Minibinder edits against an Aphidomorpha NTF2 domain-containing protein

The starting design is a 63-residue minibinder that lays its second strand alongside a strand of the target, an NTF2 domain-containing protein from Aphidomorpha, and reaches over to a neighbouring target helix. All structures here are computer models, and the binding effects are predicted from them rather than measured.

Target sequence: MNDNLENEELTVLKFVQDFFNSYDKNRHILHTLFPEDGTFVVLGNRMVGHSSIQQAMLTMATTTHQLFSIDINSLDMRMPEKVSMYQVLCAGDVEFGSDAQIHGFTATLLVYFQRPNVLNVVSFDERCQWPKLS

Starting design: MKIIYIARFRRKDGGSTRYVKIADGDDVPEDDIRRAFRDVVRSFSRYANLDDYDVSLIRVEVN

Predicted structure:
Amino acid sequence: MNDNLENEELTVLKFVQDFFNSYDKNRHILHTLFPEDGTFVVLGNRMVGHSSIQQAMLTMATTTHQLFSIDINSLDMRMPEKVSMYQVLCAGDVEFGSDAQIHGFTATLLVYFQRPNVLNVVSFDERCQWPKLS
Amino acid sequence: MKIIYIARFRRKDGGSTRYVKIADGDDVPEDDIRRAFRDVVRSFSRYANLDDYDVSLIRVEVN
């Protein structure tokens, strides 16, 4: 196994965990994890660029995400020498605001990694299921 | 400091790894963690050939 690939994958894993932590707890700066033309989609509502993403995050209900599984897929794309792209698939539960209901969610991230340590989210798409009746 | 226990399914040919959380917290009994790990591996094996994967139980600290 190549140690650089394992380290890079673990760096992507941590970045994704930090992304959801920021989404929940530091959402006012979440937009800084995207490039200036990055896309953020939640429940079909599409925001493009830092200003749009920042405004959306400040007006959305608060969230608490719990991640069950994270798939990190290295994309076989033609990229510059020091750049890798990852498709990251996440599944888990999310709670919105104070409604006390938990929704299943899935999310897909396209993560750009430029060695040695520049990461950003090129696109983020999150979908939620209707809350479970209990 | 939080501790998470994860089942990691890494393809031997590279390119794809799945991380599945199986337990939170540092006071979970070891037997419960190992049982959860076995259950997740069994579930995964219904849809995948385990010979194609490096399967590990890993312990991760998160912020």
């Amino acid at each position: 196994m190549n140690d650089n690939l394992e380290n890079e994958e673990l760096t992507v894993l941590k970045f994704v965990q930090d992304f959801f932590n920021s989404y929940d707890k530091n959402r006012h700066i979440l937009h800084t994890l995207f490039p200036e033309d990055g896309t953020f989609v939640v429940l079909g509502n599409r925001m493009v660029g830092h200003s749009s993403i920042q405004q959306a995050m400040l007006t959305m209900a608060t969230t608490t995400h719990q991640l069950f599984s994270i798939d990190i897929n290295s994309l076989d794309m033609r990229m510059p020498e020091k750049v890798s792209m990852y498709q990251v698939l996440c599944a888990g539960d999310v709670e919105f605001g104070s409604d006390a209901q938990i929704h299943g969610f899935t999310a897909t991230l396209l993560v750009y990694f430029q060695r040695p340590n520049v990461l950003n989210v090129v696109s983020f798409d999150e979908r939620c299921q209707w809350p479970k009746l209990s | 400091m939080k501790i998470i226990y994860i089942a990691r399914f890494r393809r031997k040919d590279g390119g794809s790894t799945r991380y599945v959380k199986i337990a939170d917290g540092d006071d979970v009994p070891e037997d419960d963690i190992r049982r959860a790990f076995r259950d997740v591996v069994r579930s995964f094996s219904r849809y995948a050939n385990l010979d194609d994967y490096d399967v590990s139980l890993i312990r991760v600290e998160v912020n």

Binder G15, T17, Y19 and K21 form backbone hydrogen bonds with target S74, I72, I70 and F68, respectively. Along this seam, binder S16 hydrogen-bonds to target N73 and binder R18 forms a salt bridge with target D71. On the helix side, binder R8 pairs with target E6, binder R10 with target E6 and E9, and binder T17 and Y19 hydrogen-bond to target E9. Each mutant is made from and compared with the best design so far, the incumbent. Residues belong to the binder unless marked as the target's.

1. T17I+Y19W is predicted to weaken binding. In the incumbent, both residues hydrogen-bond to target E9, and Y19 also rests against target L13 and I72. The mutant cannot be placed reliably, so its contacts are unknown. Removing both hydroxyls beside a glutamate is a plausible cost.

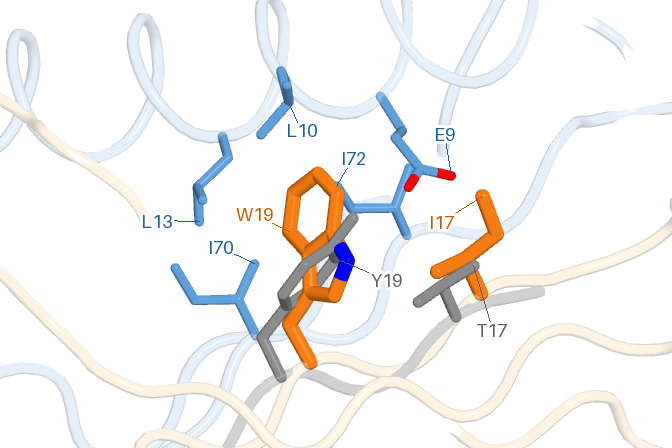
T17I+Y19W, with old side chains in gray, new ones in orange, and target E9, L10, L13, I70 and I72 in blue. Only one of the repeated predictions is pictured each time, with dashes for its possible hydrogen bonds; some don't hold up in repeat predictions, and the text doesn't count them.

2. With R10G+Y19E, the modelled interface deteriorates sharply, and no dependable pose emerges. Glycine cannot replace the salt bridges from R10 to target E6 and E9, while glutamate would put a negative charge where Y19 meets target E9. Both edits probably suit this acidic patch poorly.

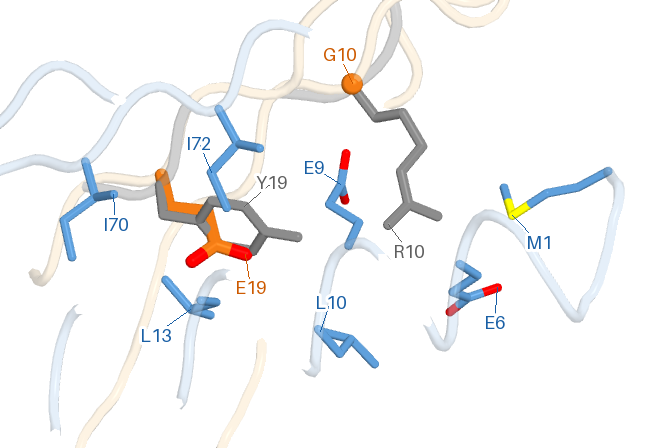
R10G+Y19E overlaid on the earlier design's pose, near target E6, E9, L13 and I72.

3. R8L+R18P is predicted to weaken binding greatly. The edits remove the arginines that pair with target E6 and D71, and the mutant's placement is uncertain. Proline also lacks a backbone NH and tends to distort strands, so it may disturb the seam itself.

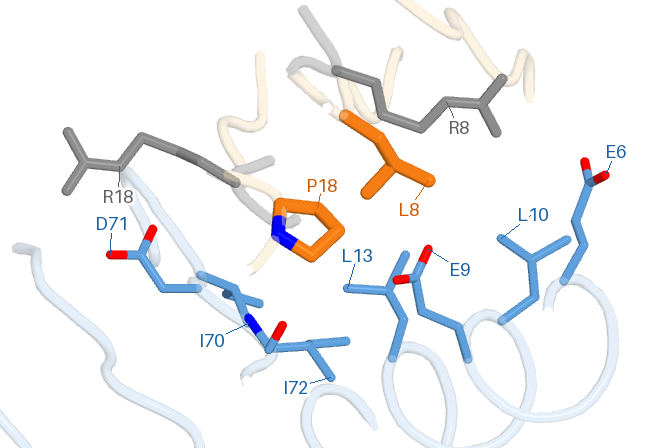
R8L+R18P overlaid on the earlier design's pose, near target E6, E9, I70 and D71.

4. Under R10F+T17W, the modelled interface deteriorates. Large aromatics replace the charge that meets target E6 and E9 and the hydroxyl that bonds to target E9. There is no trustworthy pose to inspect, but the rings seem poor substitutes for polar partners beside these carboxylates.

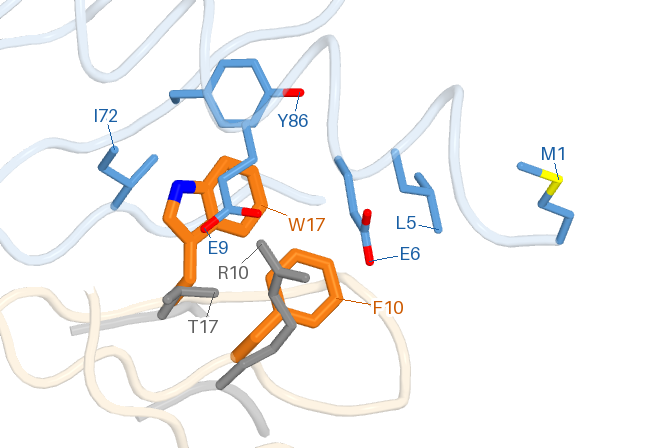
R10F+T17W with target L5, E6, E9 and I72.

5. R18M+N63H is predicted to weaken binding substantially, and leaves the binder without a well-defined position. R18 lies against target D71 and pairs with its charge, whereas N63 only grazes target D18 and N21. Methionine is long but neutral, making the lost salt bridge the likelier cause, though the edits are not separated.

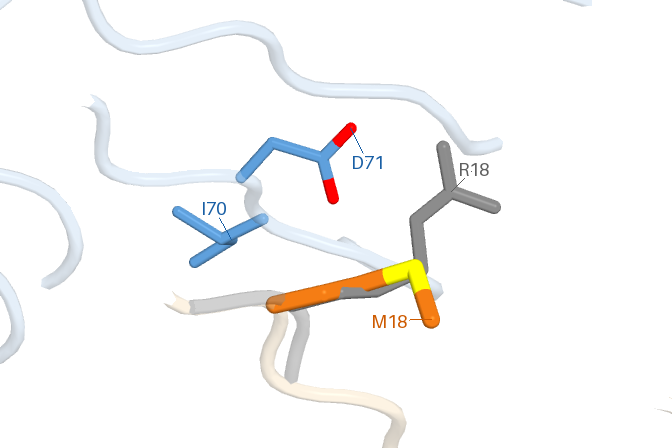
R18M beside target I70 and D71.

6. With I4V+I6Y, the modelled interface improves greatly. Neither isoleucine has a steady target contact, nor does the new V4, but Y6 packs against target L13 and hydrogen-bonds to target Q17. The longer side chain appears to bridge a gap to the helix, although an indirect contribution from V4 remains possible. This mutant becomes the incumbent, and both edits carry forward.

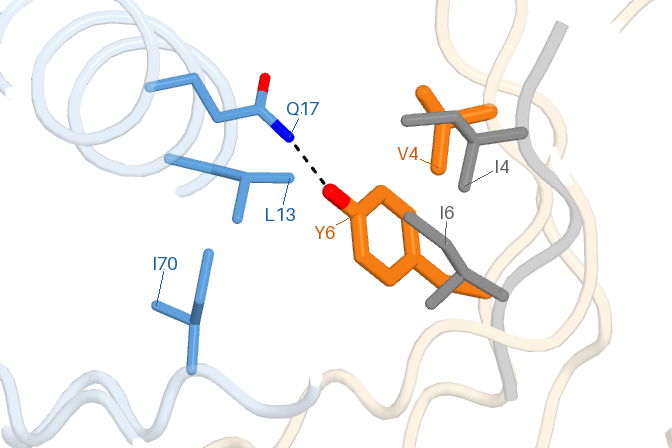
I4V+I6Y with target L13, Q17 and I70.

7. S16L+V62Q leaves the modelled interface about as good as before. S16 only brushes target I72 and N73 in this incumbent, and L16 settles against target D71. Valine and glutamine at 62 both lean on target Q17. The two sites appear tolerant, and neither edit is kept.

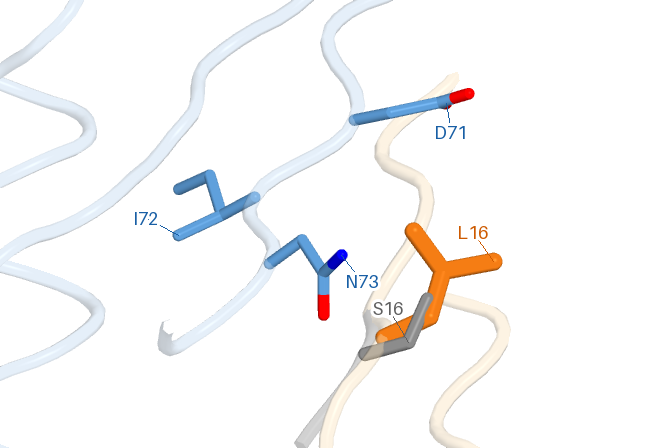
S16L beside target D71, I72 and N73.

8. Y6L+D13S makes little difference to predicted binding. L6 still packs against target L13 but gives up the hydrogen bond to target Q17, while position 13 has no lasting contact either way. Packing of Y19 against target L10 and of V60 against target K14 also lapses. The result suggests that covering target L13 matters more than the tyrosine hydroxyl does. The incumbent keeps Y6.

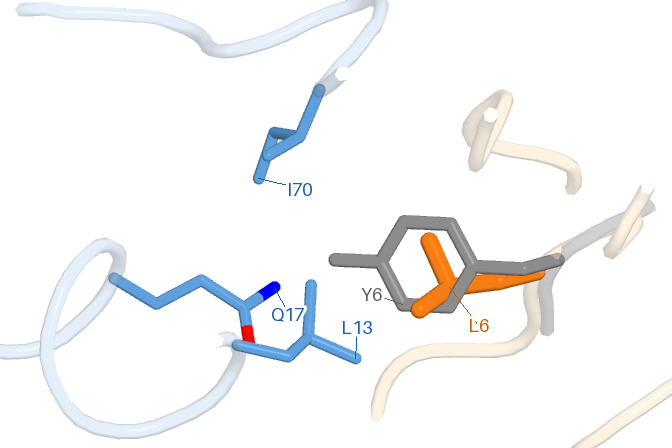
Y6L with target L13, Q17 and I70.

9. G15N+T17S is predicted to strengthen binding. N15 preserves the backbone bond to target S74. S17 keeps the hydrogen bond to target E9 and the backbone bond to target I72, losing only threonine's packing against that glutamate. These contacts do not explain the gain. Both edits join I4V+I6Y in the new incumbent.

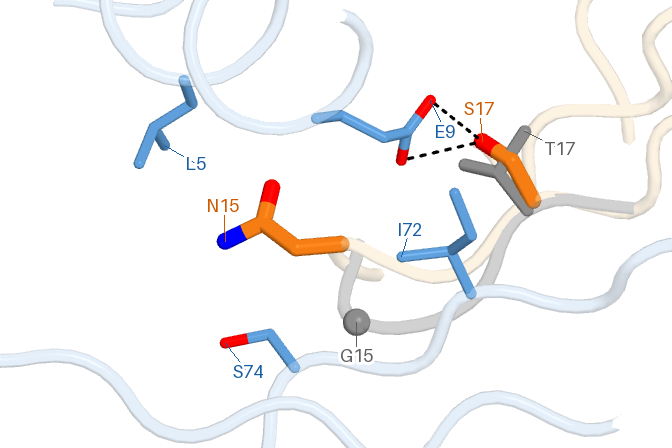
G15N+T17S with target L5, E9, I72 and S74.

10. With N15S+Y19W, the modelled interface deteriorates. The backbone bonds at both positions persist, and W19 still hydrogen-bonds to target E9, but it trades packing against target L10 for target I70. Y6 loses target L13, V60 loses target K14, and S16 touches target N73 without its hydrogen bond. The larger ring may unsettle the fit against the helix, though N15S could share the blame.

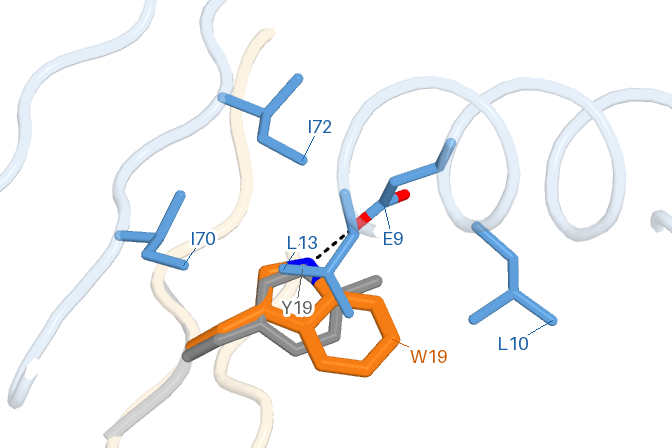
Y19W among target E9, L10, L13, I70 and I72.

11. N15H+Y19K is predicted to weaken binding severely, and the mutant finds no convincing placement. In the incumbent, N15 bonds to target S74 through its backbone, and Y19 sits among target L10, L13 and I72 while bonding to target E9. Lysine could complement that glutamate's charge, but probably cannot stand in for the ring against the hydrophobic residues.

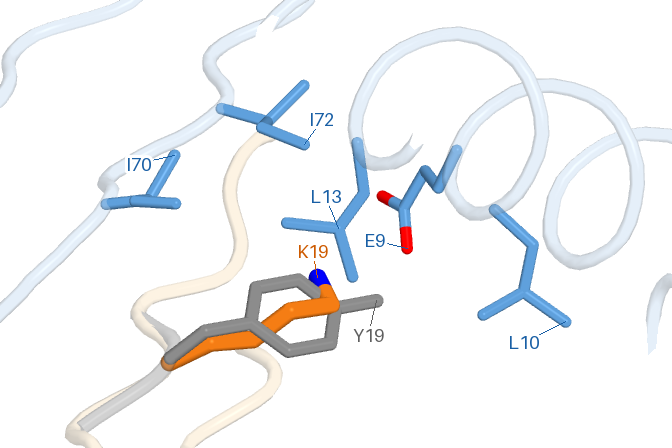
Y19K among target E9, L10, L13, I70 and I72.

12. After S16Y+N63K, predicted binding is essentially unchanged. Y16 exchanges serine's hydrogen bond to target N73 for one to target D71 and lies against both. K63 merely skims target D18, and R10 regains its packing and salt bridge with target E6. The added contacts bring no clear benefit, so the incumbent stays.

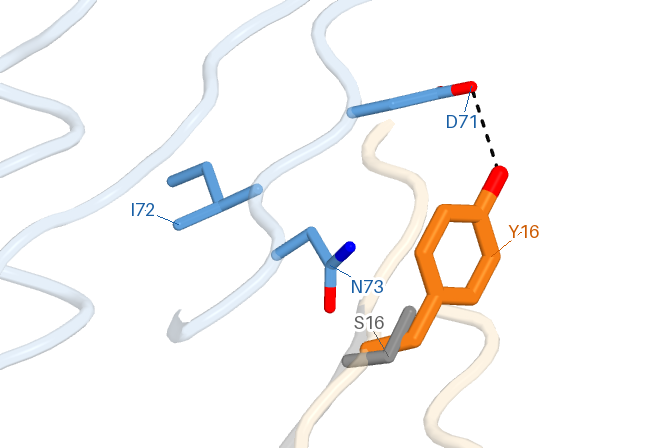
S16Y beside target D71, I72 and N73.

13. With S17T+A36G, the modelled interface holds about level, and neither edit is adopted. T17 retains serine's hydrogen bonds and restores packing against target E9, while V60 picks up target L13. Position 36, in the binder's helix, makes no steady contact. Serine and threonine thus look interchangeable, hinting that G15N mattered in mutant 9, although no mutant isolates it.

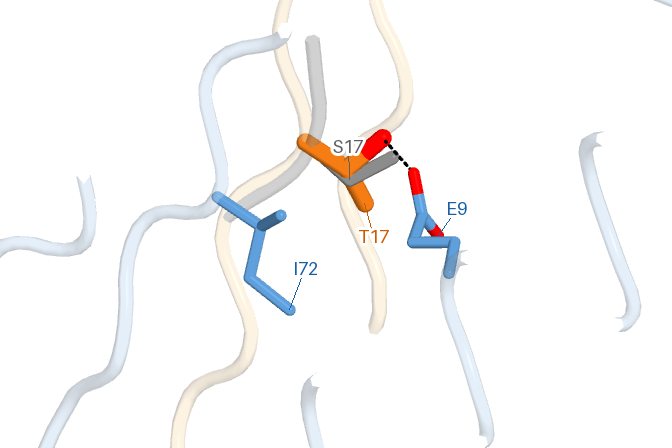
S17T beside target E9 and I72.

14. R10F+V20A is predicted to weaken binding markedly. F10 loses the salt bridge to target E9 and finds no steady contact in its place, while position 20 stays at the fringe of target F68. R8 now pairs with target E9, and the hydrogen bond from S16 to target N73 gives way to packing. Loss of R10 is the likelier cause, and R8 apparently cannot compensate.

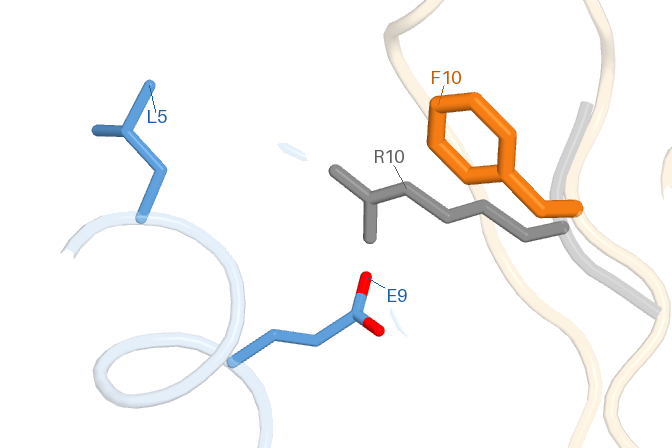
R10F with target L5 and E9.

15. Under R10K+S17K, the modelled interface deteriorates steeply. K10 keeps the positive charge yet no longer holds target E9. K17 forms a salt bridge there instead, replacing serine's hydrogen bond and retaining the backbone bond to target I72. However, N15 loses its backbone bond to target S74, and Y19 loses target L10. Charge alone seems insufficient, and the fit may depend on arginine's reach at 10 together with a small residue at 17.

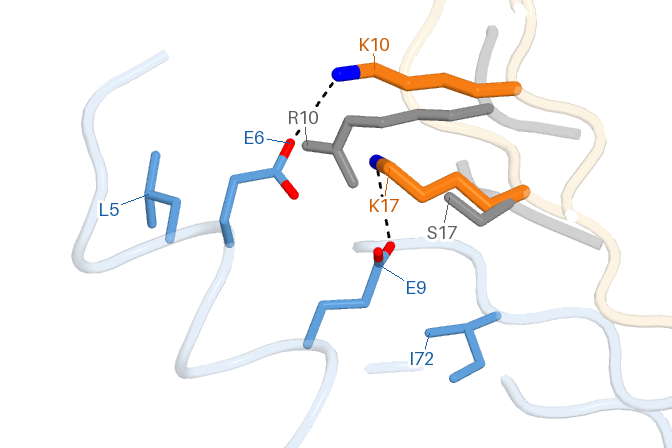
R10K+S17K with target L5, E6, E9 and I72.

16. K21G+V62L is predicted to weaken binding. G21 maintains the backbone bond to target F68 but loses lysine's packing against it, whereas L62 meets target Q17 just as valine does. The missing side chain, and perhaps glycine's flexibility within a strand, may account for the decline.

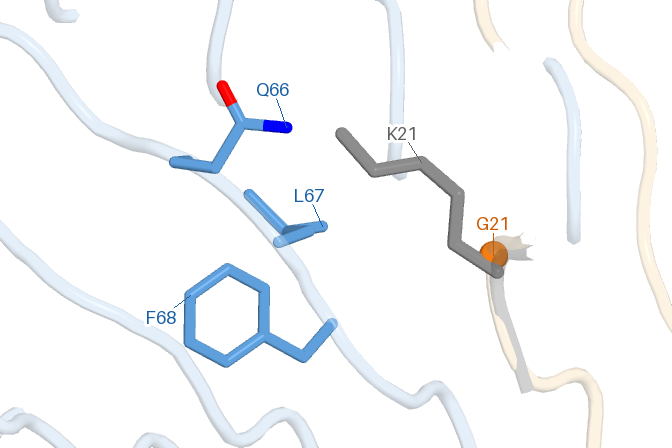
K21G beside target Q66, L67 and F68.

17. V20K+I58V has no appreciable effect on predicted binding. V20 makes only glancing contact with target F68 and S69, while K20 rests against target S69. Position 58 remains marginal to target L10. Both sites seem peripheral, and the incumbent stands.

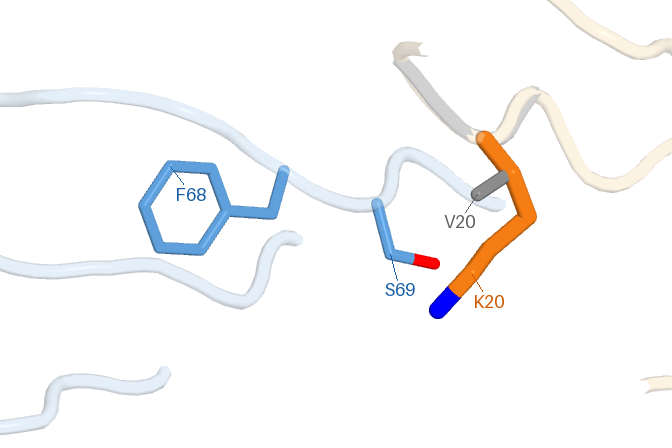
V20K beside target F68 and S69.

18. With R18N+E61Q, the modelled interface deteriorates greatly. N18 still lies against target D71 and forms hydrogen bonds to target S69 and D71, but the salt bridge is gone. Position 61 scarcely reaches target K14 before or after. Together with the proline and methionine mutants, this suggests that neutral contacts cannot replace the charge pair at 18, although each of these mutants carries a second edit.

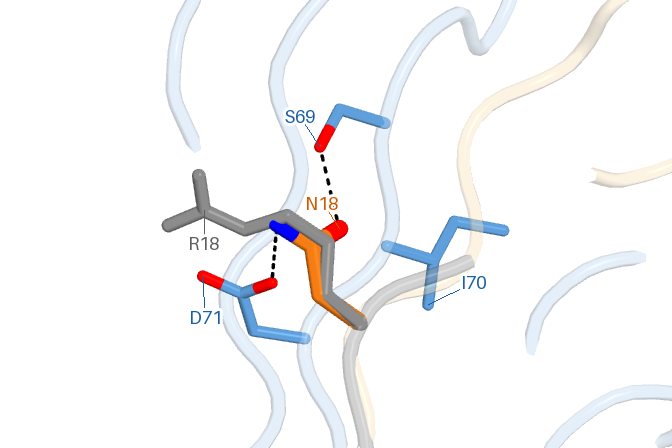
R18N beside target S69, I70 and D71.

19. K21W+V60Y is predicted to weaken binding. W21 keeps both the backbone bond and the packing with target F68. Y60 retains target K14 and extends to target Q17, but V62 loses that glutamine and Y6 loses target L13. The bulkier residue at 60 may displace its neighbours from the helix, though a cost from W21 cannot be excluded.

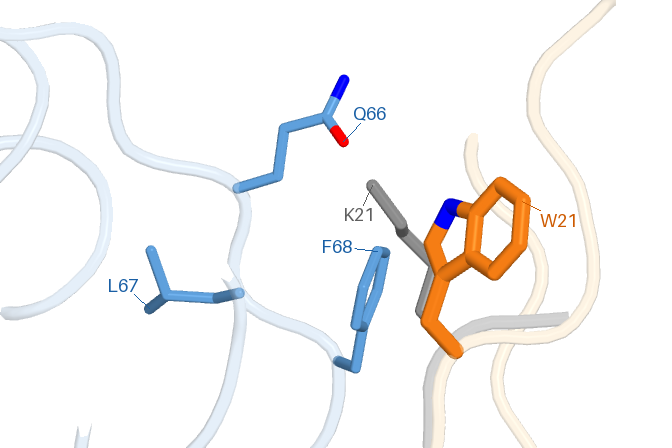
K21W beside target Q66, L67 and F68.

The best design overall is mutant 9, which carries I4V+I6Y+G15N+T17S. Its interface is modelled with confidence, and it is predicted to bind far more strongly than the starting design.

Final design: MKIVYYARFRRKDGNSSRYVKIADGDDVPEDDIRRAFRDVVRSFSRYANLDDYDVSLIRVEVN

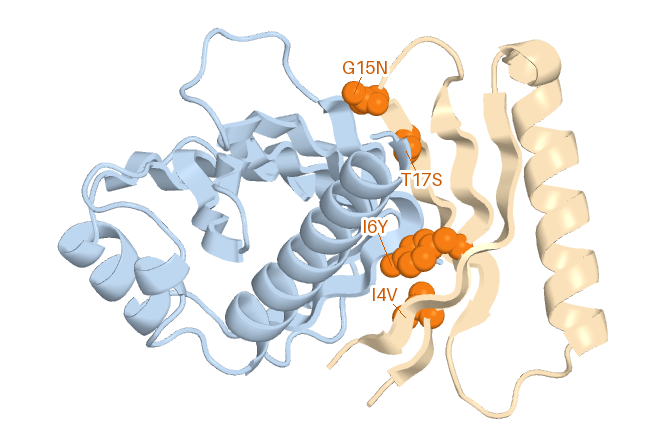
The whole final complex, with the target in pale blue, the binder in pale orange and side chains that differ from the start as orange spheres.

For this target, the predictions favor a binder that pairs with the exposed strand and also covers the adjacent helix. The backbone at positions 15, 17, 19 and 21 supplies the pairing with target S74, I72, I70 and F68. Because the edits come in pairs, the side-chain preferences are inferences. The clearest are arginine at 10 for target E9, arginine at 18 for target D71, and tyrosine at 19, which combines a hydrogen bond to target E9 with packing against target L10, L13 and I72.

Position 6 appears to need a side chain that reaches target L13, with tyrosine and leucine both serving, and position 17 a small hydroxyl residue for target E9. The favored design also has asparagine at 15, R8 against target E6, K21 against target F68, and valines at 60 and 62 against target K14 and Q17. Positions 16, 20 and 58 accept some variation without clear gain. The predictions argue against replacing the interface arginines, even with lysine at 10, and against bulky residues at 17, charged residues or tryptophan at 19, proline or glycine in the pairing strand, and large aromatics together at 21 and 60.